Target, a DUF6415 family natural product biosynthesis protein from Streptomyces: MIPQTSYERSPLPRTEILDTARRALDGDALSADEARELVRLLRVHVGLLVPRVEELARSLPAGEQGRCLALASVEEAQRKLRAGPTAGIGPERRVQQLARMCRALVFHEEELRRARTRTLST

Starting binder, a 122-residue nanobody (VHH): QVQLQESGGGLVQAGGSLRLSCAASGTSYIILRMGWYRQAPGKEREFVATISIFGGTKYADSVKGRFTISRDNAKNTVYLQMNSLKPEDTAVYYCAVSNLLFGYKASEFRYWGQGTQVTVSS

Modelled complex:
């Protein structure tokens, strides 16, 4: 658990989340301790993104394109968070799982924000 | 923008101890790693120690076993306990912060303090 509650509630910019995910996926090999720390950070990022994406999806009509896929991604992310940090696959594979999930959630957030902007412009 | 305020420097006899503190304040920057660097007259700034938001530490070989880095995440404050001080530890000590979880290169730290002088007399 990150000891800073303000960090957990911060409106974390997508650029910071994406940069962390990129370094996790493209970077050099990590020690096991480094990978465990990166898993903790990525879990914080997923945890911040889930309610952001869910709220955006719910603010749009049920027929809106991308809403269903975004909610499916939210459900998958919630399952991954419940599975615990290492989930029996080790920290290196967990880093890759969580980094890809961050990228997917950011993509959904961006698509839903564009859709909401169009809806409010009527 | 982050402001860094160091304290705790001074003059001490060889074999003595000092404790440095550095408090970070400001908005919009996520501090994942805090560190201490030092620069002696006529020398390049050199790495001393870093600590991640999760407590992972790294030390320069020249200070291992004598210096201890710690942080209080609620206060965004980093500390350096310096024991068994030697004349070669004489330098200006700088606090620095980064939004990267790993790394000890000075170029990876975005914000720097003004420095606090540590002088170790023989």
């Amino acid at each position: 658990m990150i000891p800073q509650t303000s960090y957990e509630r911060s409106p974390l910019p997508r650029t910071e989340i994406l940069d962390t995910a990129r370094r996790a996926l493209d970077g050099d090999a990590l020690s096991a301790d480094e990978a465990r720390e990166l898993v903790r950070l990525l879990r914080v990022h997923v945890g911040l993104l889930v309610p952001r994406v869910e709220e955006l999806a719910r603010s749009l009509p049920a027929g809106e394109q991308g809403r269903c896929l975004a909610l499916a991604s939210v459900e998958e992310a919630q399952r991954k968070l419940r599975a615990g940090p290492t989930a029996g696959i080790g920290p290196e594979r967990r880093v890759q799982q969580l980094a890809r999930m961050c990228r997917a959630l950011v993509f959904h957030e961006e698509e839903l924000r564009r859709a909401r902007t169009r809806t409010l412009s009527t | 923008q982050v402001q860094l305020q160091e304290s705790g420097g001074g003059l001490v006899q060889a074999g003595g101890s000092l404790r440095l503190s550095c408090a970070a304040s400001g908005t919009s920057y996520i501090i994942l790693r805090m560190g201490w660097y030092r620069q002696a007259p006529g020398k390049e700034r050199e790495f001393v120690a870093t600590i991640s938001i999760f407590g992972g530490t790294k030390y320069a070989d020249s200070v291992k076993g004598r210096f201890t880095i710690s942080r209080d995440n609620a206060k965004n404050t980093v500390y350096l306990q310096m024991n068994s001080l030697k004349p070669e530890d004489t330098a200006v000590y700088y606090c620095a912060v980064s939004n990267l979880l790993f790394g000890y290169k000075a170029s990876e730290f975005r914000y720097w303090g003004q420095g606090t002088q540590v002088t170790v007399s023989s």

The site is mostly helical. Target L30, L38 and L41 offer a nonpolar surface beside the charged E34, E37 and R40, while Y7, L12, E16 and R23 extend the site. The nanobody meets it with all three CDR loops. Numbering is sequential along each chain and follows no antibody scheme.

Every structure and binding effect here is a computed estimate, and none has been measured. Each design edits the template, the best binder so far.

## Design 1: I30→R/F102→L

Compared with the starting binder, the one carrying I30→R/F102→L shows a large predicted loss of affinity. Originally, I30 in CDR1 rests against target Y7, L12 and E16, and F102 in CDR3 covers target L30, E34, E37 and L38. The edited binder cannot be placed reliably. Arginine may be too long and charged for its surroundings, but this design alone cannot separate the edits.

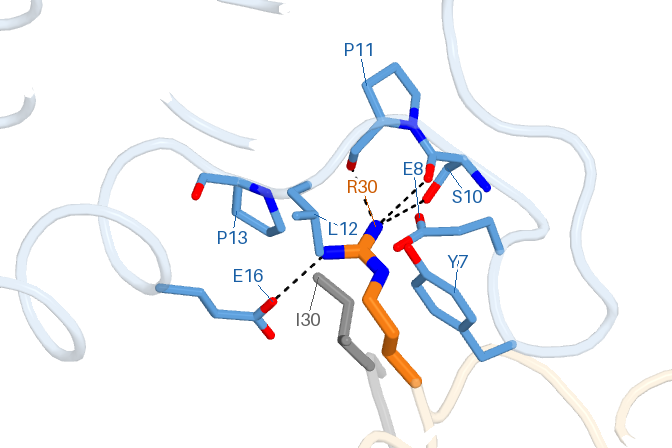
I30→R near target Y7, L12 and E16, with the old side chain gray, the new one orange and target residues blue. Dashes in these pictures mark polar contacts in a single prediction; the text goes by what most predictions agree on, which may be fewer bonds.

## Design 2: F102→L/Y104→H

With F102→L/Y104→H, the binder is expected to bind more tightly. The smaller L102 keeps only target E34 among the ring's partners, and CDR3 position 104 makes no lasting contact as tyrosine or histidine, so the contacts do not explain the gain. Leucine is evidently acceptable here, which casts suspicion on I30→R in design 1. Both edits enter the template.

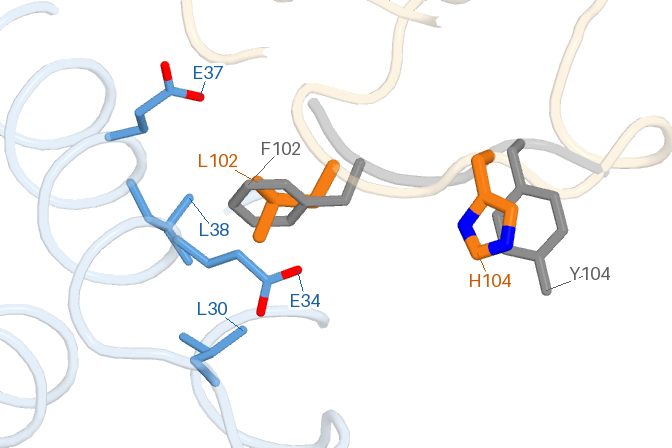
F102→L/Y104→H with target L30, E34, E37 and L38.

## Design 3: L100→A/L102→K

As for L100→A/L102→K, the binder ends up binding far worse in the prediction. These CDR3 leucines lie against target R23 and E34, respectively, and no dependable bound arrangement emerges without them. Charged residues have nonpolar stems that leucine can cover. Alanine probably falls short of R23, and any attraction between lysine and E34 fails to rescue the pair.

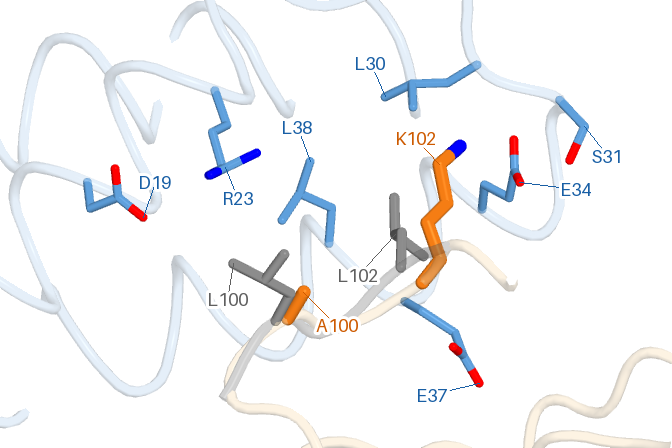
L100→A/L102→K laid onto the template's pose, near target R23, E34 and E37.

## Design 4: I30→R/L100→Y

Under I30→R/L100→Y, the modelled interface becomes much weaker. In the template, binder I30 touches target Y7 and binder L100 touches target R23; the variant's placement is too uncertain to read contacts from. Arginine at 30 again accompanies a large loss, so tyrosine at 100 cannot be judged by itself.

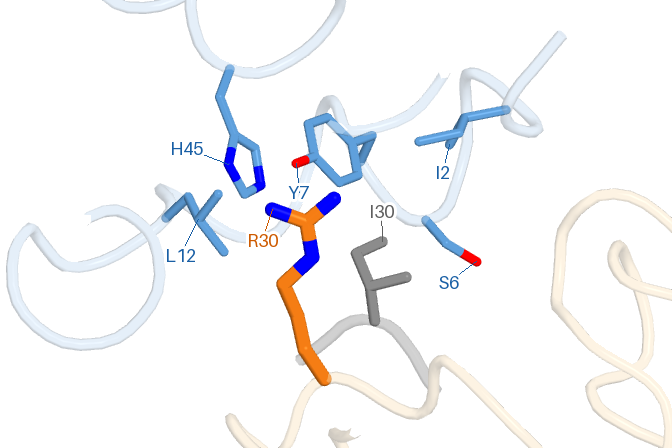
I30→R laid onto the template's pose, near target I2, Y7 and L12.

## Design 5: I30→E/L100→F

Relative to the template, I30→E/L100→F brings a steep drop in predicted affinity. The same contacts with target Y7 and R23 are at stake, and again no trustworthy pose results. Both charges have now fared poorly at binder position 30, suggesting a preference for a nonpolar side chain, though phenylalanine may contribute.

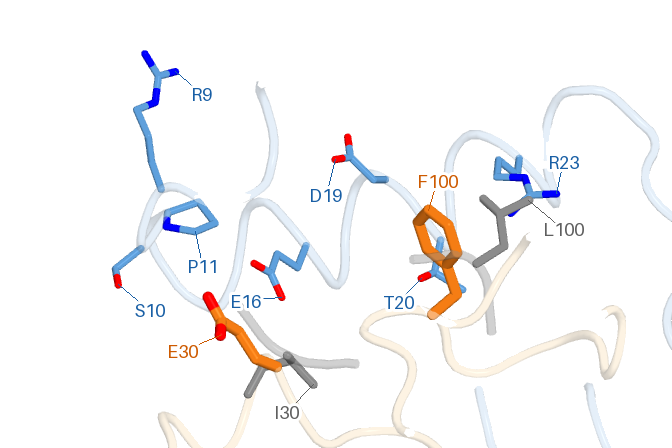
I30→E/L100→F with target residues including E16, T20 and R23.

## Design 6: I30→V/R33→K

With I30→V/R33→K, the binder is expected to bind less tightly. V30 still meets target Y7. However, the template's R33 in CDR1 forms a salt bridge with target E37, whereas K33 finds no stable partner. That lost bridge is the likelier cause: lysine keeps the charge but lacks arginine's reach and broad hydrogen-bonding head.

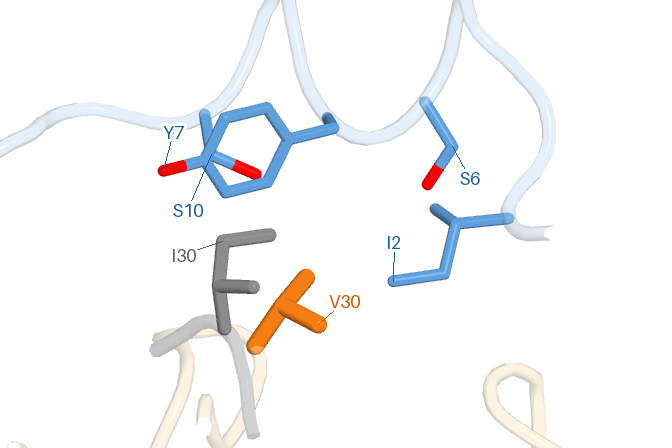
I30→V beside target I2, S6, Y7 and S10.

## Design 7: L101→I/L102→F

After L101→I/L102→F, the modelled binder ends up binding worse. In CDR3, L101 nestles against target E37, L38 and L41, and isoleucine, branching nearer the backbone, loses L38. F102 adds target L30 while keeping E34. Elsewhere, target E16 gains a contact with binder I30 but loses its hydrogen bond to binder N99. The added contacts apparently do not repay the lost ones.

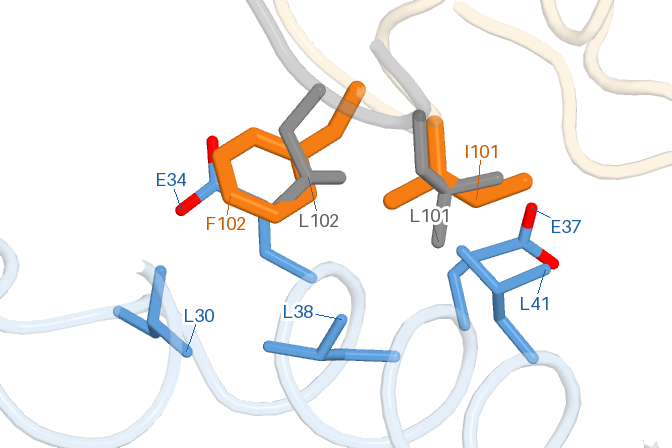
L101→I/L102→F among target L30, E34, E37, L38 and L41.

## Design 8: G55→H/N99→H

Under G55→H/N99→H, the interface is predicted to weaken. CDR2 position 55 only grazes target E37, before and after. In CDR3, the hydrogen bond from N99 to target E16 gives way to a glancing touch from H99. This plausibly explains the loss, although replacing glycine could also strain its loop.

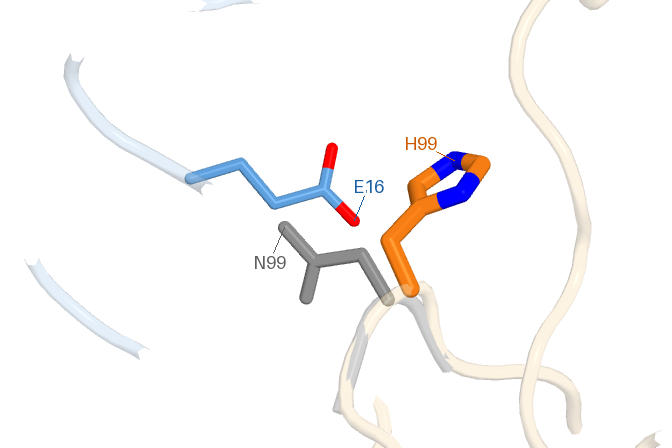
N99→H beside target E16.

## Design 9: Y29→D/L102→H

Against the template, the binder carrying Y29→D/L102→H shows a large computed loss of affinity. Y29 in CDR1 has no persistent target contact, L102 leans on target E34, and the variant settles into no reliable position. Histidine may be too polar at 102, or Y29 may help shape its loop.

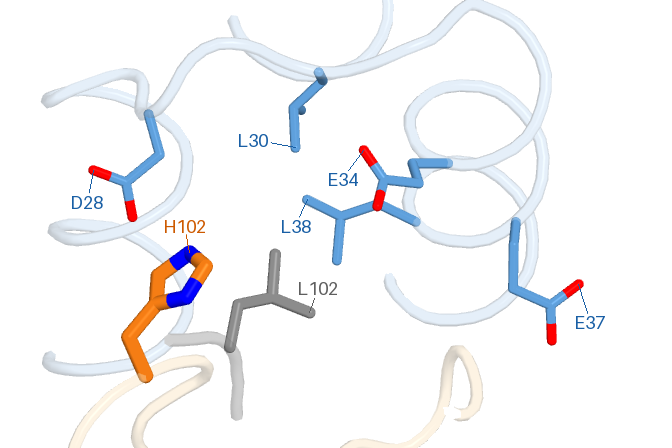
L102→H near target L30, E34, E37 and L38.

## Design 10: S28→N/L102→A

With S28→N/L102→A, the binder is expected to bind far less tightly. S28 in CDR1 does not consistently reach the target, so trimming binder L102 away from target E34 is the more obvious suspect. The variant's pose is too uncertain to confirm this, but lysine, histidine and alanine at 102 have all accompanied large losses.

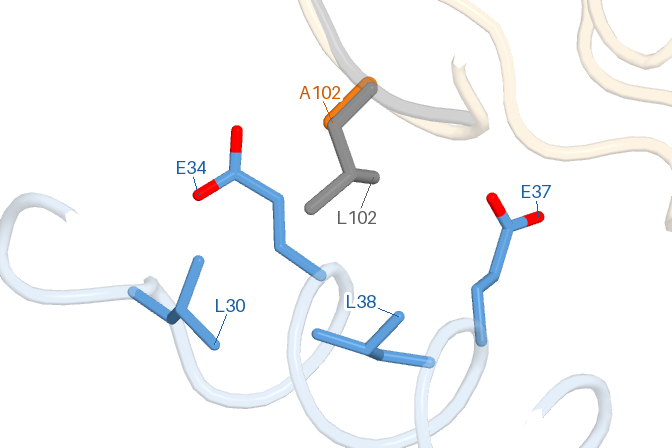
L102→A laid onto the template's pose, near target L30, E34, E37 and L38.

## Design 11: R33→V/F54→W

As for R33→V/F54→W, predicted binding ends up much worse. Valine cannot reproduce the salt bridge from binder R33 to target E37. F54 in CDR2 sits against target I2, E37, R40 and L41, where tryptophan may be too bulky. No convincing complex emerges, and either edit could be responsible.

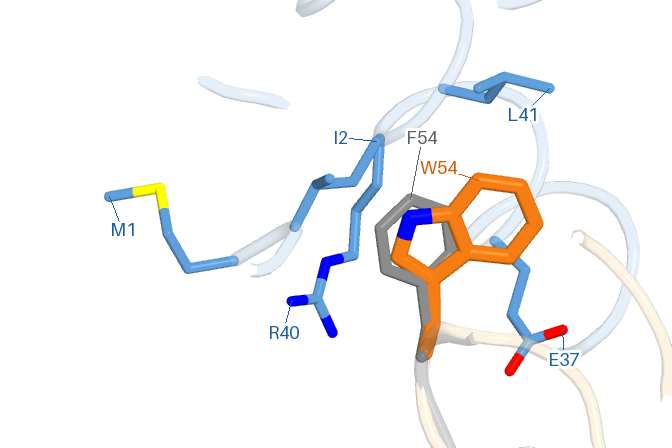
F54→W laid onto the template's pose, near target I2, E37, R40 and L41.

## Design 12: Y29→T/I30→L

Under Y29→T/I30→L, the computed interface becomes far weaker. Binder L30 touches target Y7 as isoleucine does, and position 29 remains without a steady partner, yet the nanobody shifts on the target. These contacts leave the loss unexplained. CDR1 may depend on side-chain shape as well as nonpolar character.

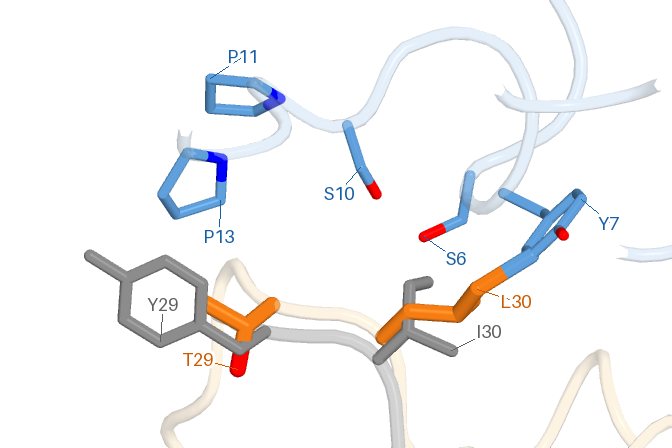
Y29→T/I30→L near target S6, Y7, S10, P11 and P13.

## Design 13: Y29→R/S52→R

Compared with the template, Y29→R/S52→R shows a sharp fall in predicted affinity. The small S52 in CDR2 hydrogen-bonds to target E37, while binder Y29 has no regular contact. The variant cannot be positioned with confidence. Arginine complements glutamate in charge but may not fit in serine's space, and replacing Y29 may carry its own cost.

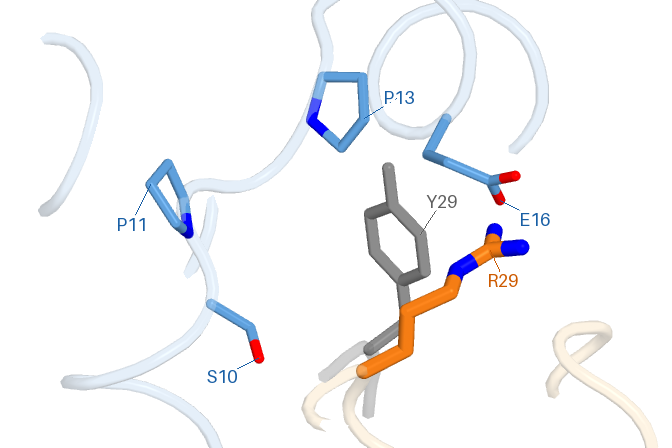
Y29→R laid onto the template's pose, near target S10, P11, P13 and E16.

## Design 14: L100→W/H104→K

With L100→W/H104→K, the binder is expected to bind more tightly. Binder L100 reaches only target R23, whereas W100 spreads across T20, R23 and L38. The pose shifts, and binder K58 in CDR2 gains a salt bridge with target E34. Position 104 still has no lasting contact, so the likelier contributor is tryptophan, whose broad ring suits both arginine and nonpolar neighbours. Both edits enter the template.

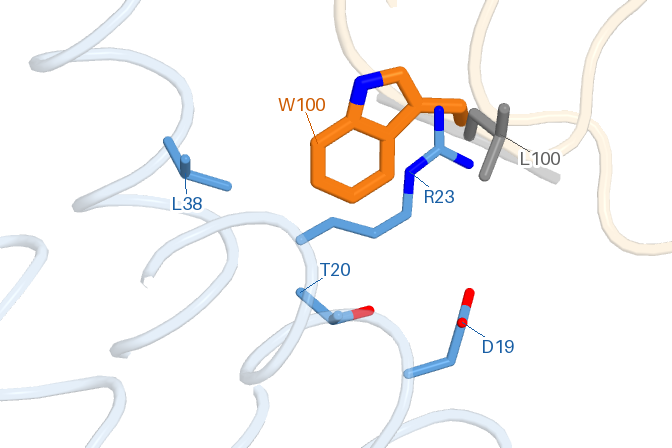
L100→W with target D19, T20, R23 and L38.

## Design 15: L32→N/F54→Q

After L32→N/F54→Q, the binder is predicted to end up binding far worse. In the new template, L32 in CDR1 rests on target Y7, and F54 in CDR2 on target R40 and L41. With amides at both positions, no credible pose remains. Lost nonpolar packing is a reasonable explanation, though neither edit is tested alone.

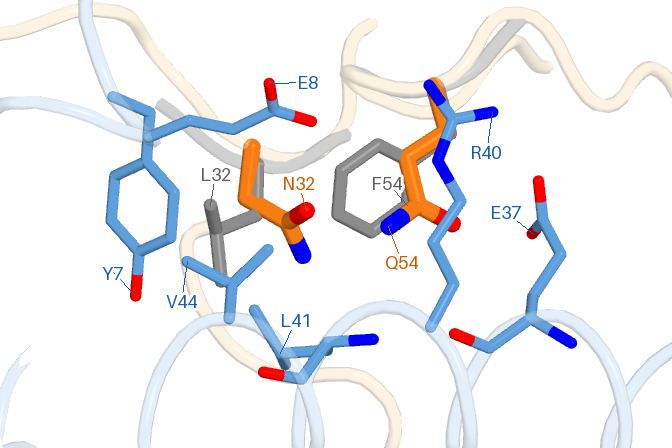
L32→N/F54→Q laid onto the template's pose, near target Y7, R40 and L41.

## What this target wants

The best design overall carries L100→W/F102→L/Y104→K relative to the start: QVQLQESGGGLVQAGGSLRLSCAASGTSYIILRMGWYRQAPGKEREFVATISIFGGTKYADSVKGRFTISRDNAKNTVYLQMNSLKPEDTAVYYCAVSNWLLGKKASEFRYWGQGTQVTVSS

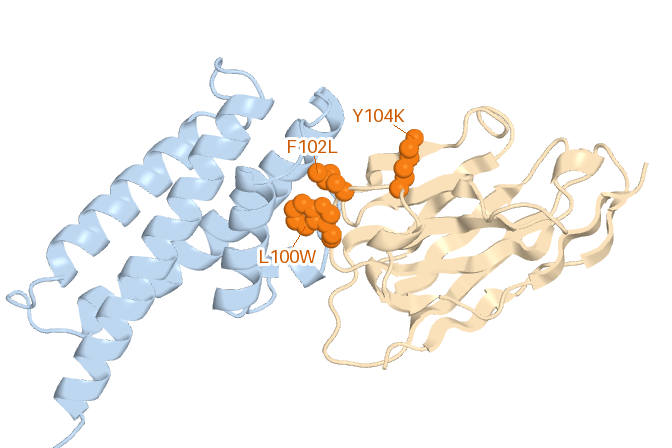
The final complex, with the target pale blue, the binder pale orange and the side chains changed by L100→W/F102→L/Y104→K as orange spheres.

This design is predicted to bind far better than the starting nanobody, with moderate confidence in its interface. Because the edits come in pairs, preferences at single positions remain inferences.

The predictions favor substantial nonpolar side chains in CDR3: W100 across target T20, R23 and L38, L101 against E37, L38 and L41, and L102 beside E34. They also favor keeping binder I30 and L32 on target Y7, which binder I53 touches too, and binder F54 on target R40 and L41.

The target's glutamates call for well-placed polar partners. Target E37 takes a salt bridge from binder R33 and hydrogen bonds from S52 and the G56 backbone, while target E34 pairs with binder K58.

On the binder, the predictions disfavor charge at 30, small or polar residues at 102, alanine at 100, amides at 32 and 54, and extra bulk at 52 or 54. Even conservative swaps at 30, 33 and 101 accompany losses, as does every replacement tried for Y29, despite its lack of a steady target contact.